# Tuning an antibody against a TonB-dependent receptor plug domain-containing protein

The target is a TonB-dependent receptor plug domain-containing protein from a Gemmatimonadales bacterium.

Target sequence: MRVRAQLAMLAGLLVLSACAASSQAGGPARDRNRITAAEMEAVNARTAMDAVRRLRSSWLRGVGGARPVVYVDNIRMGGLEVLERMAVEDISELRFMSGPDATTRYGTGHMGGAILVSTKR

Starting antibody Fv, each chain numbered sequentially: VH: QVQLVESGPEMRKPGESLKISCKTSGYNFRYYWIAWVRQLPGKGLQWMGIINPAEGETRYHPSVQGHVTMSTDSSLTTAYLQWSSLKASDTGIYYCARIEFFPSKKQESFSWGQGTLVTVSS VL: DIQLTQSPDSLAVSLGERATINCKSSQSLLNENNQKNLLAWYQHKSGQPPKLLFFWASTRASGVSDRFSGSGSGTDFTLTIDNLQAEDVALYYCQHYYNQRFNFGQGTKLEIK

All structures and binding outcomes here are computer predictions, not measurements.

## The heavy-chain loops

What happens with heavy-chain Y31F in CDR-H1 and N52L in CDR-H2? The candidate ranks far worse than the start, which remains the working design. Tyr31 hydrogen-bonds to target Glu84, and Asn52 to target Glu81. The candidate cannot be placed reliably, plausibly because neither new side chain can donate a hydrogen bond to these carboxylates.

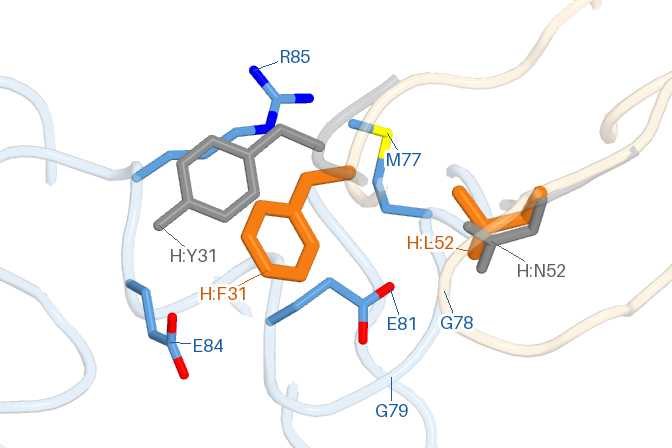
Heavy-chain Y31F and N52L on the earlier pose near target Glu81 and Glu84, with old side chains gray, new ones orange and target residues blue. Dashes in these pictures mark polar contacts in a single prediction; the text follows the consensus of the predictions, so the two can differ.

How about heavy-chain E57L in CDR-H2 with F102N in CDR-H3? This also ranks far worse, and its pose is uncertain. Leucine cannot keep Glu57's salt bridge to target Arg76, while polar asparagine seems ill suited to Phe102's hydrophobic partners, target Val72, Ile75 and Met77.

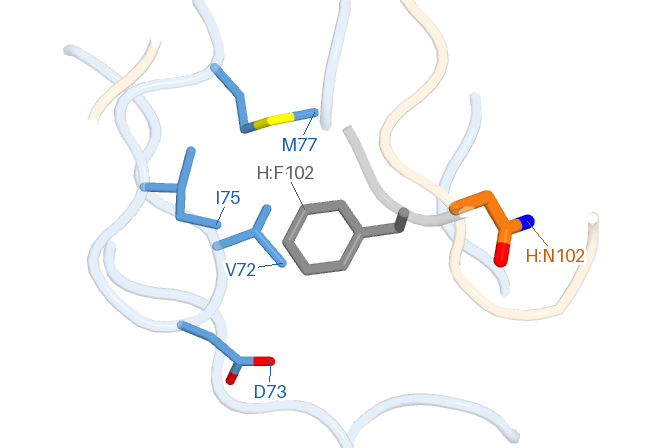
Heavy-chain F102N on the earlier pose, beside target Val72, Ile75 and Met77.

What do heavy-chain Y32D in CDR-H1 and F101A in CDR-H3 do? They rank far worse. Tyr32 rests against target Arg85, and Phe101 against target Met77. No dependable pose emerges, but both mutations remove a ring, probably sacrificing contact surface.

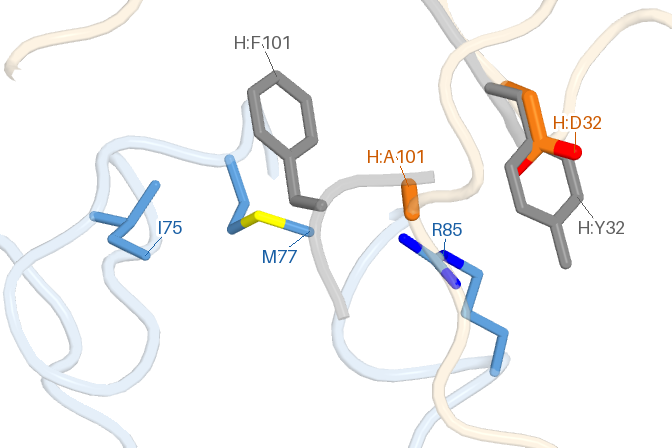
Heavy-chain F101A and Y32D on the earlier pose, near target Met77 and Arg85.

## CDR-L1 and the heavy-chain loops

How does heavy-chain K105R in CDR-H3 fare with light-chain N34L in CDR-L1? The pair ranks far worse, with no trustworthy placement. Lys105 has no steady partner, whereas Asn34 touches target Asp73. Setting a greasy leucine beside that charge may be the problem.

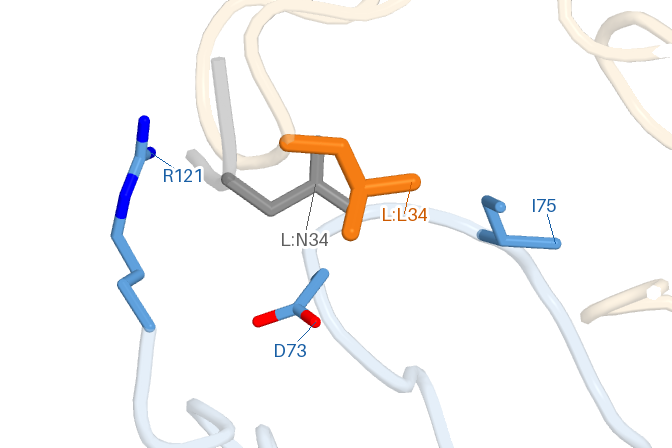
Light-chain N34L near target Asp73, Ile75 and Arg121.

And heavy-chain A54E in CDR-H2 with light-chain N31R in CDR-L1? Again the ranking is far worse and the pose unresolved. Ala54 lies against target Glu81, which would likely repel another glutamate. Asn31 hydrogen-bonds to the backbone of target Asp73, a fit that the longer arginine may not reproduce.

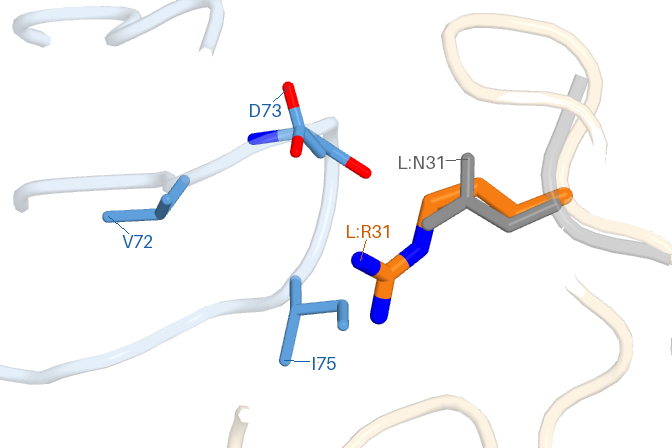
Light-chain N31R on the earlier pose, near target Val72, Asp73 and Ile75.

## Around the target's hydrophobic strands

What comes of heavy-chain F102L together with light-chain Q35G in CDR-L1? This candidate ranks better and becomes the working design. Leu102 keeps target Val72 and Met77 but lets go of Ile75, and Gly35 gives up glutamine's contact with target Arg121. These losses do not explain the gain, but position 102 evidently needs no aromatic ring.

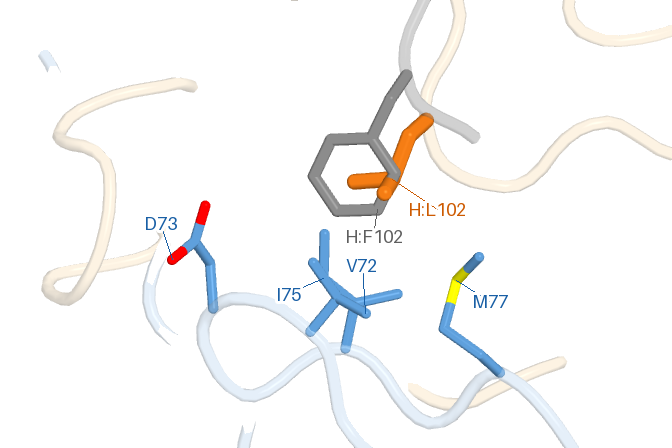
Heavy-chain F102L beside target Val72, Ile75 and Met77.

What if heavy-chain W33F in CDR-H1 joins light-chain L38W in CDR-L1? The result ranks far worse. Phenylalanine lacks tryptophan's ring NH, and the hydrogen bond to the backbone of target Met77 disappears. Trp38 touches target Ile75, as leucine does. New contacts form elsewhere, but heavy-chain CDR-H2 loses links to target Glu81 and Arg76, which may outweigh them.

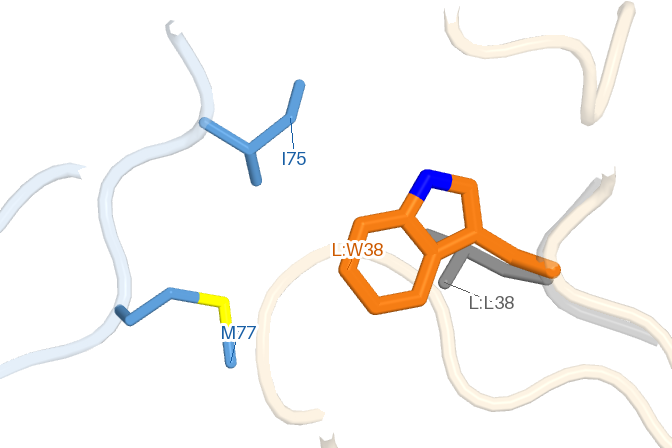
Light-chain L38W near target Ile75 and Met77, with the old binder laid onto the new pose.

Where do heavy-chain F101M and S104T, both in CDR-H3, lead? They rank better, and both enter the working design. Met101 retains the contact with target Met77. Thr104 meets target Asp90 and Thr119, where serine has no steady contact, perhaps thanks to its extra methyl group. Heavy-chain Tyr32 also gains a hydrogen bond to target Arg85. Either mutation could be responsible for the gain.

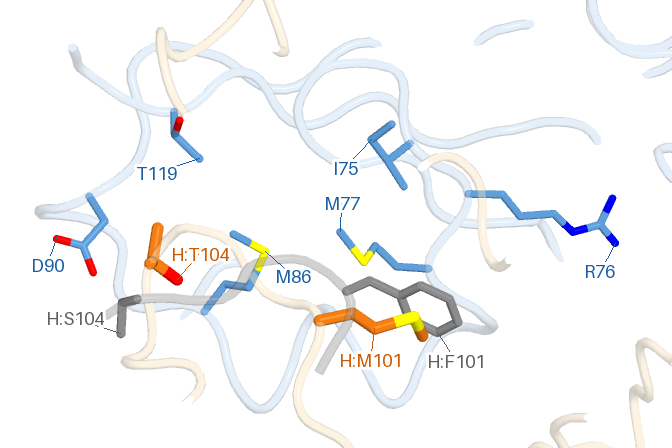
Heavy-chain F101M and S104T near target Met77, Asp90 and Thr119.

## Around target Asp73 and Arg85

How do heavy-chain P103L in CDR-H3 and light-chain N31L compare with the working design? They rank far worse. Leu103 adds target Met77 to proline's contact with Val72, but Leu31 merely touches target Asp73, without the backbone hydrogen bond. Heavy-chain side-chain hydrogen bonds to target Glu81, Glu84 and Arg85 also vanish. Losing proline's stiffness, asparagine's anchor or both may unsettle the fit.

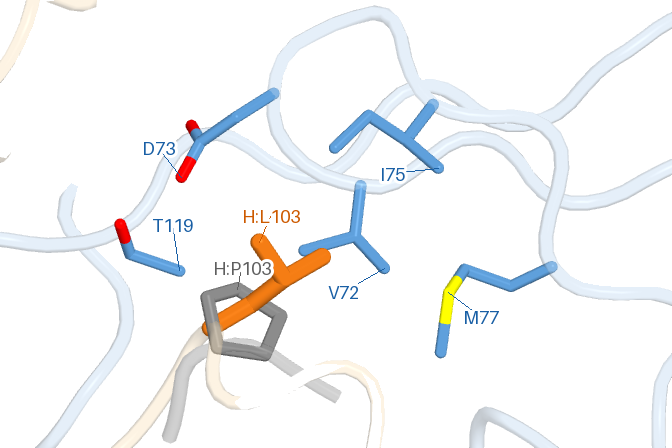
Heavy-chain P103L near target Val72 and Met77.

What about heavy-chain K105G with light-chain N33Q in CDR-L1? This too ranks far worse. Gln33 keeps target Asp73 and adds a backbone hydrogen bond with target Arg121, while Gly105 loses only a glancing contact with target Arg85. Farther off, heavy-chain Tyr31 and Tyr32 lose their hydrogen bonds to target Glu84 and Arg85, which may matter more.

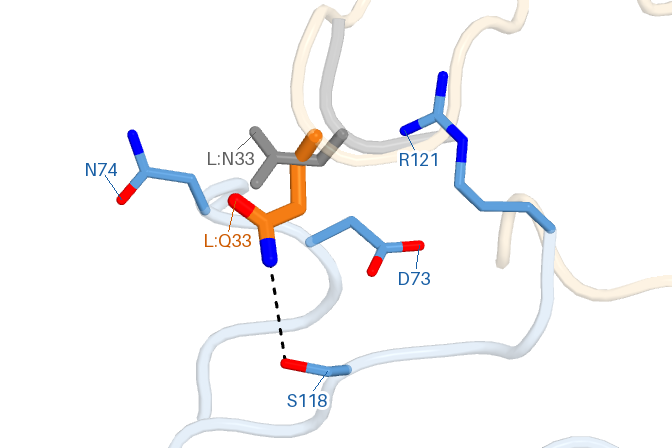
Light-chain N33Q near target Asp73 and Arg121.

What follows from heavy-chain Y32R and light-chain N34K? The candidate ranks far worse, and its pose shifts. Arg32 leaves tyrosine's partner, target Arg85, for a salt bridge with target Asp73, while Lys34 loses asparagine's hydrogen bond to that aspartate. Heavy-chain Leu102 comes away from target Met77, Arg85 and Met86. The new salt bridge appears poor compensation for the displaced interface.

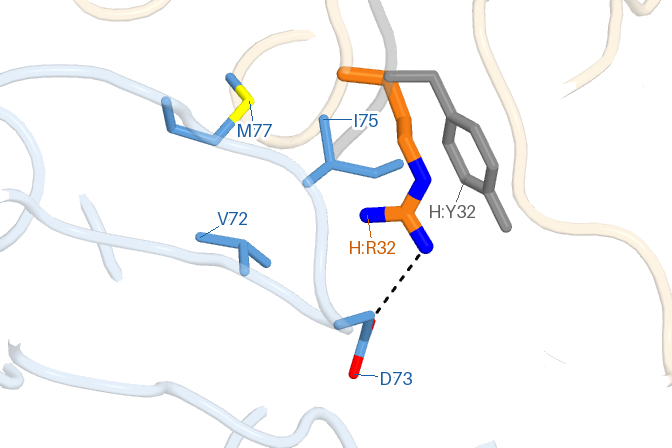
Heavy-chain Y32R near target Asp73 and Ile75, with the old binder laid onto the new pose.

How does heavy-chain N52L do alongside light-chain N33K? It ranks worse. Lys33 stays against target Asp73 and gains a hydrogen bond to target Ser118. Leu52, however, drops the bond to target Glu81 and only grazes Gly78 and Gly79, and heavy-chain Tyr31 loses its bond to target Glu84. The glutamates again seem to favor donors.

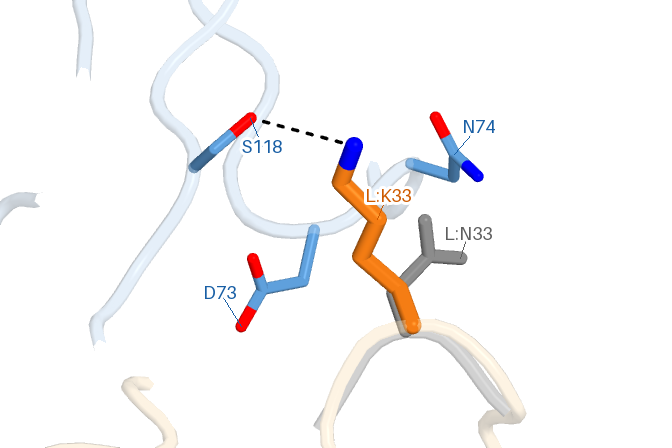
Light-chain N33K near target Asp73, Asn74 and Ser118.

What do two acidic mutations, heavy-chain Y32E and K105E, bring? A far worse ranking, with no reliable pose. Both original residues contact target Arg85, Lys105 only lightly. Opposite charge apparently cannot replace the ring and hydrogen bond of Tyr32, consistent with the earlier aspartate there.

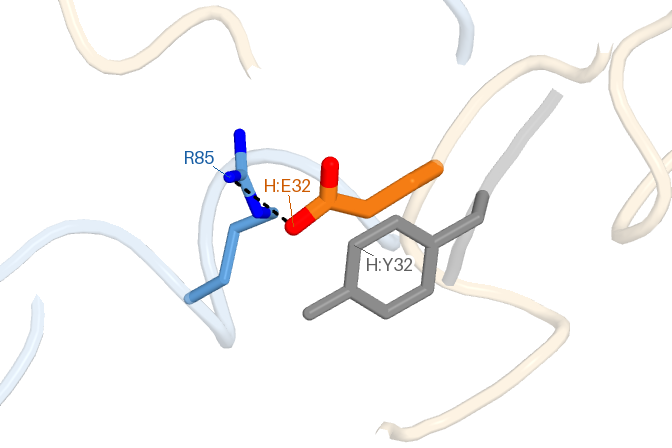
Heavy-chain Y32E with target Arg85.

How do heavy-chain L102V and K105R turn out? Together they rank worse. The shorter Val102 keeps target Val72 and Met77 but no longer reaches Arg85 or Met86, and Arg105 has no steady partner. Lost reach is a plausible cause, though the arginine cannot be excluded.

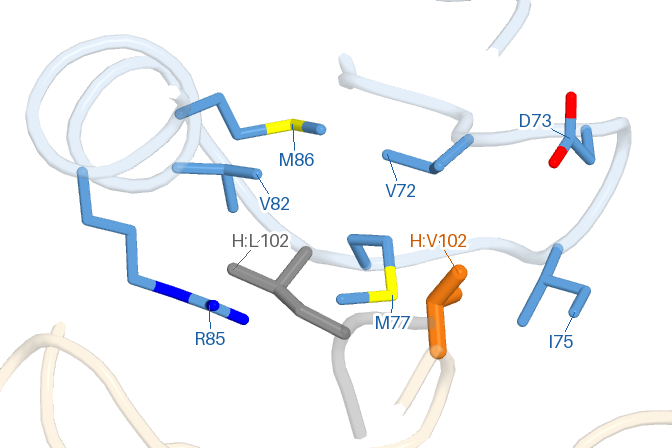
Heavy-chain L102V near target Val72, Met77, Arg85 and Met86.

## Around target Arg76 and Glu84

What is the effect of heavy-chain I99V in CDR-H3 with light-chain Q100L in CDR-L3? The candidate ranks better and takes over as the working design. Neither residue at 99 steadily contacts the target. Leu100 still lies against target Arg76 but lacks glutamine's hydrogen bond to its backbone. Leucine may suit arginine's hydrocarbon stem, though the contacts leave the gain unexplained.

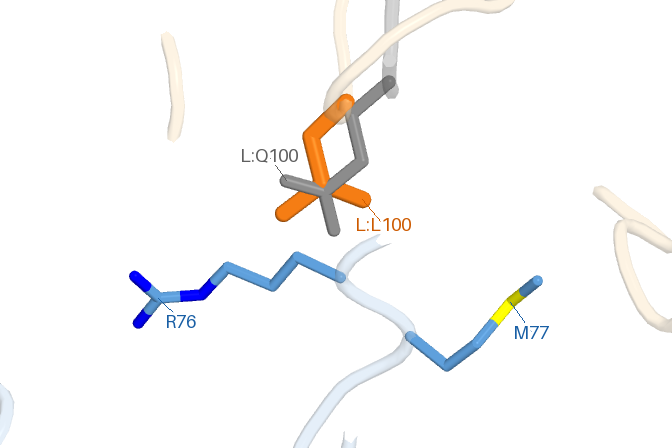
Light-chain Q100L near target Arg76 and Met77.

And what of heavy-chain Y31L with T104A? This pair ranks far worse. Leu31 still touches target Glu84 and Arg85, but loses tyrosine's hydrogen bond to Glu84 and its contact with Glu81. Ala104 only brushes target Asp90 and misses Thr119. Both smaller side chains probably leave useful surface uncovered.

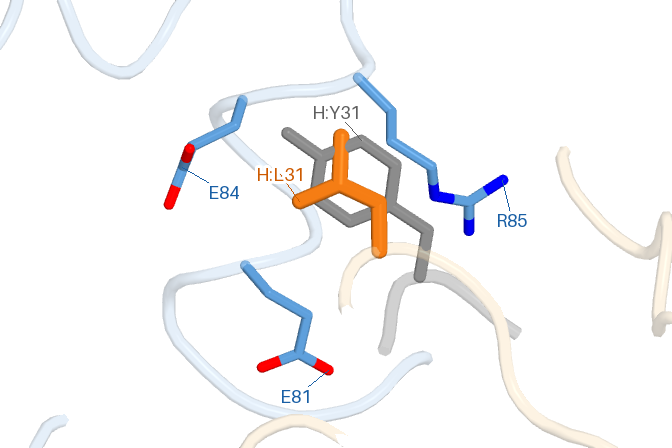
Heavy-chain Y31L near target Glu81, Glu84 and Arg85.

## The whole interface

The best design carries heavy-chain I99V, F101M, F102L and S104T with light-chain Q35G and Q100L, and ranks far better than the start in predicted binding.

Its sequence: VH: QVQLVESGPEMRKPGESLKISCKTSGYNFRYYWIAWVRQLPGKGLQWMGIINPAEGETRYHPSVQGHVTMSTDSSLTTAYLQWSSLKASDTGIYYCARVEMLPTKKQESFSWGQGTLVTVSS VL: DIQLTQSPDSLAVSLGERATINCKSSQSLLNENNGKNLLAWYQHKSGQPPKLLFFWASTRASGVSDRFSGSGSGTDFTLTIDNLQAEDVALYYCQHYYNLRFNFGQGTKLEIK

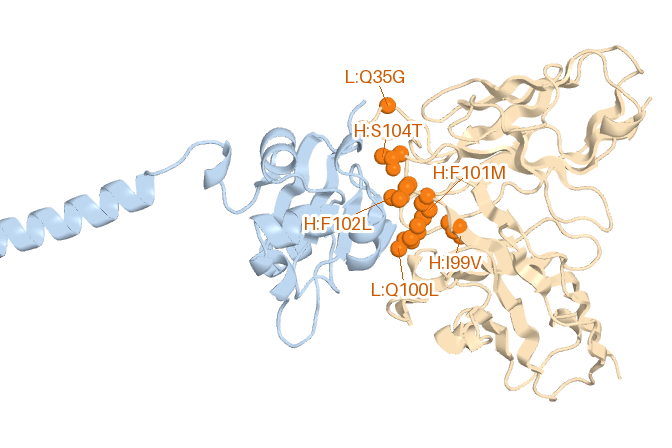
The final complex, with the target pale blue, the binder pale orange and side chains that differ from the start as orange spheres.

Because the mutations come in pairs, preferences at single positions are inferences. The predictions favor a hydrophobic center: heavy-chain Met101, Leu102 and Pro103 over target Val72, Met77 and Met86, with heavy-chain Thr104 reaching target Asp90 and Thr119. Light-chain Leu38 and Leu100 cover target Ile75 and Arg76.

Around that center, they favor well-placed polar groups. Heavy-chain Tyr31, Tyr32, Trp33 and Asn52 hydrogen-bond to target Glu84, Arg85, the Met77 backbone and Glu81, respectively. Heavy-chain Glu57 pairs with target Arg76, and light-chain Asn31 and Asn34 hold target Asp73.

They disfavor making these polar anchors purely hydrophobic, putting a charge at heavy-chain 32, or shortening the central side chains at heavy-chain 101, 102 and 104.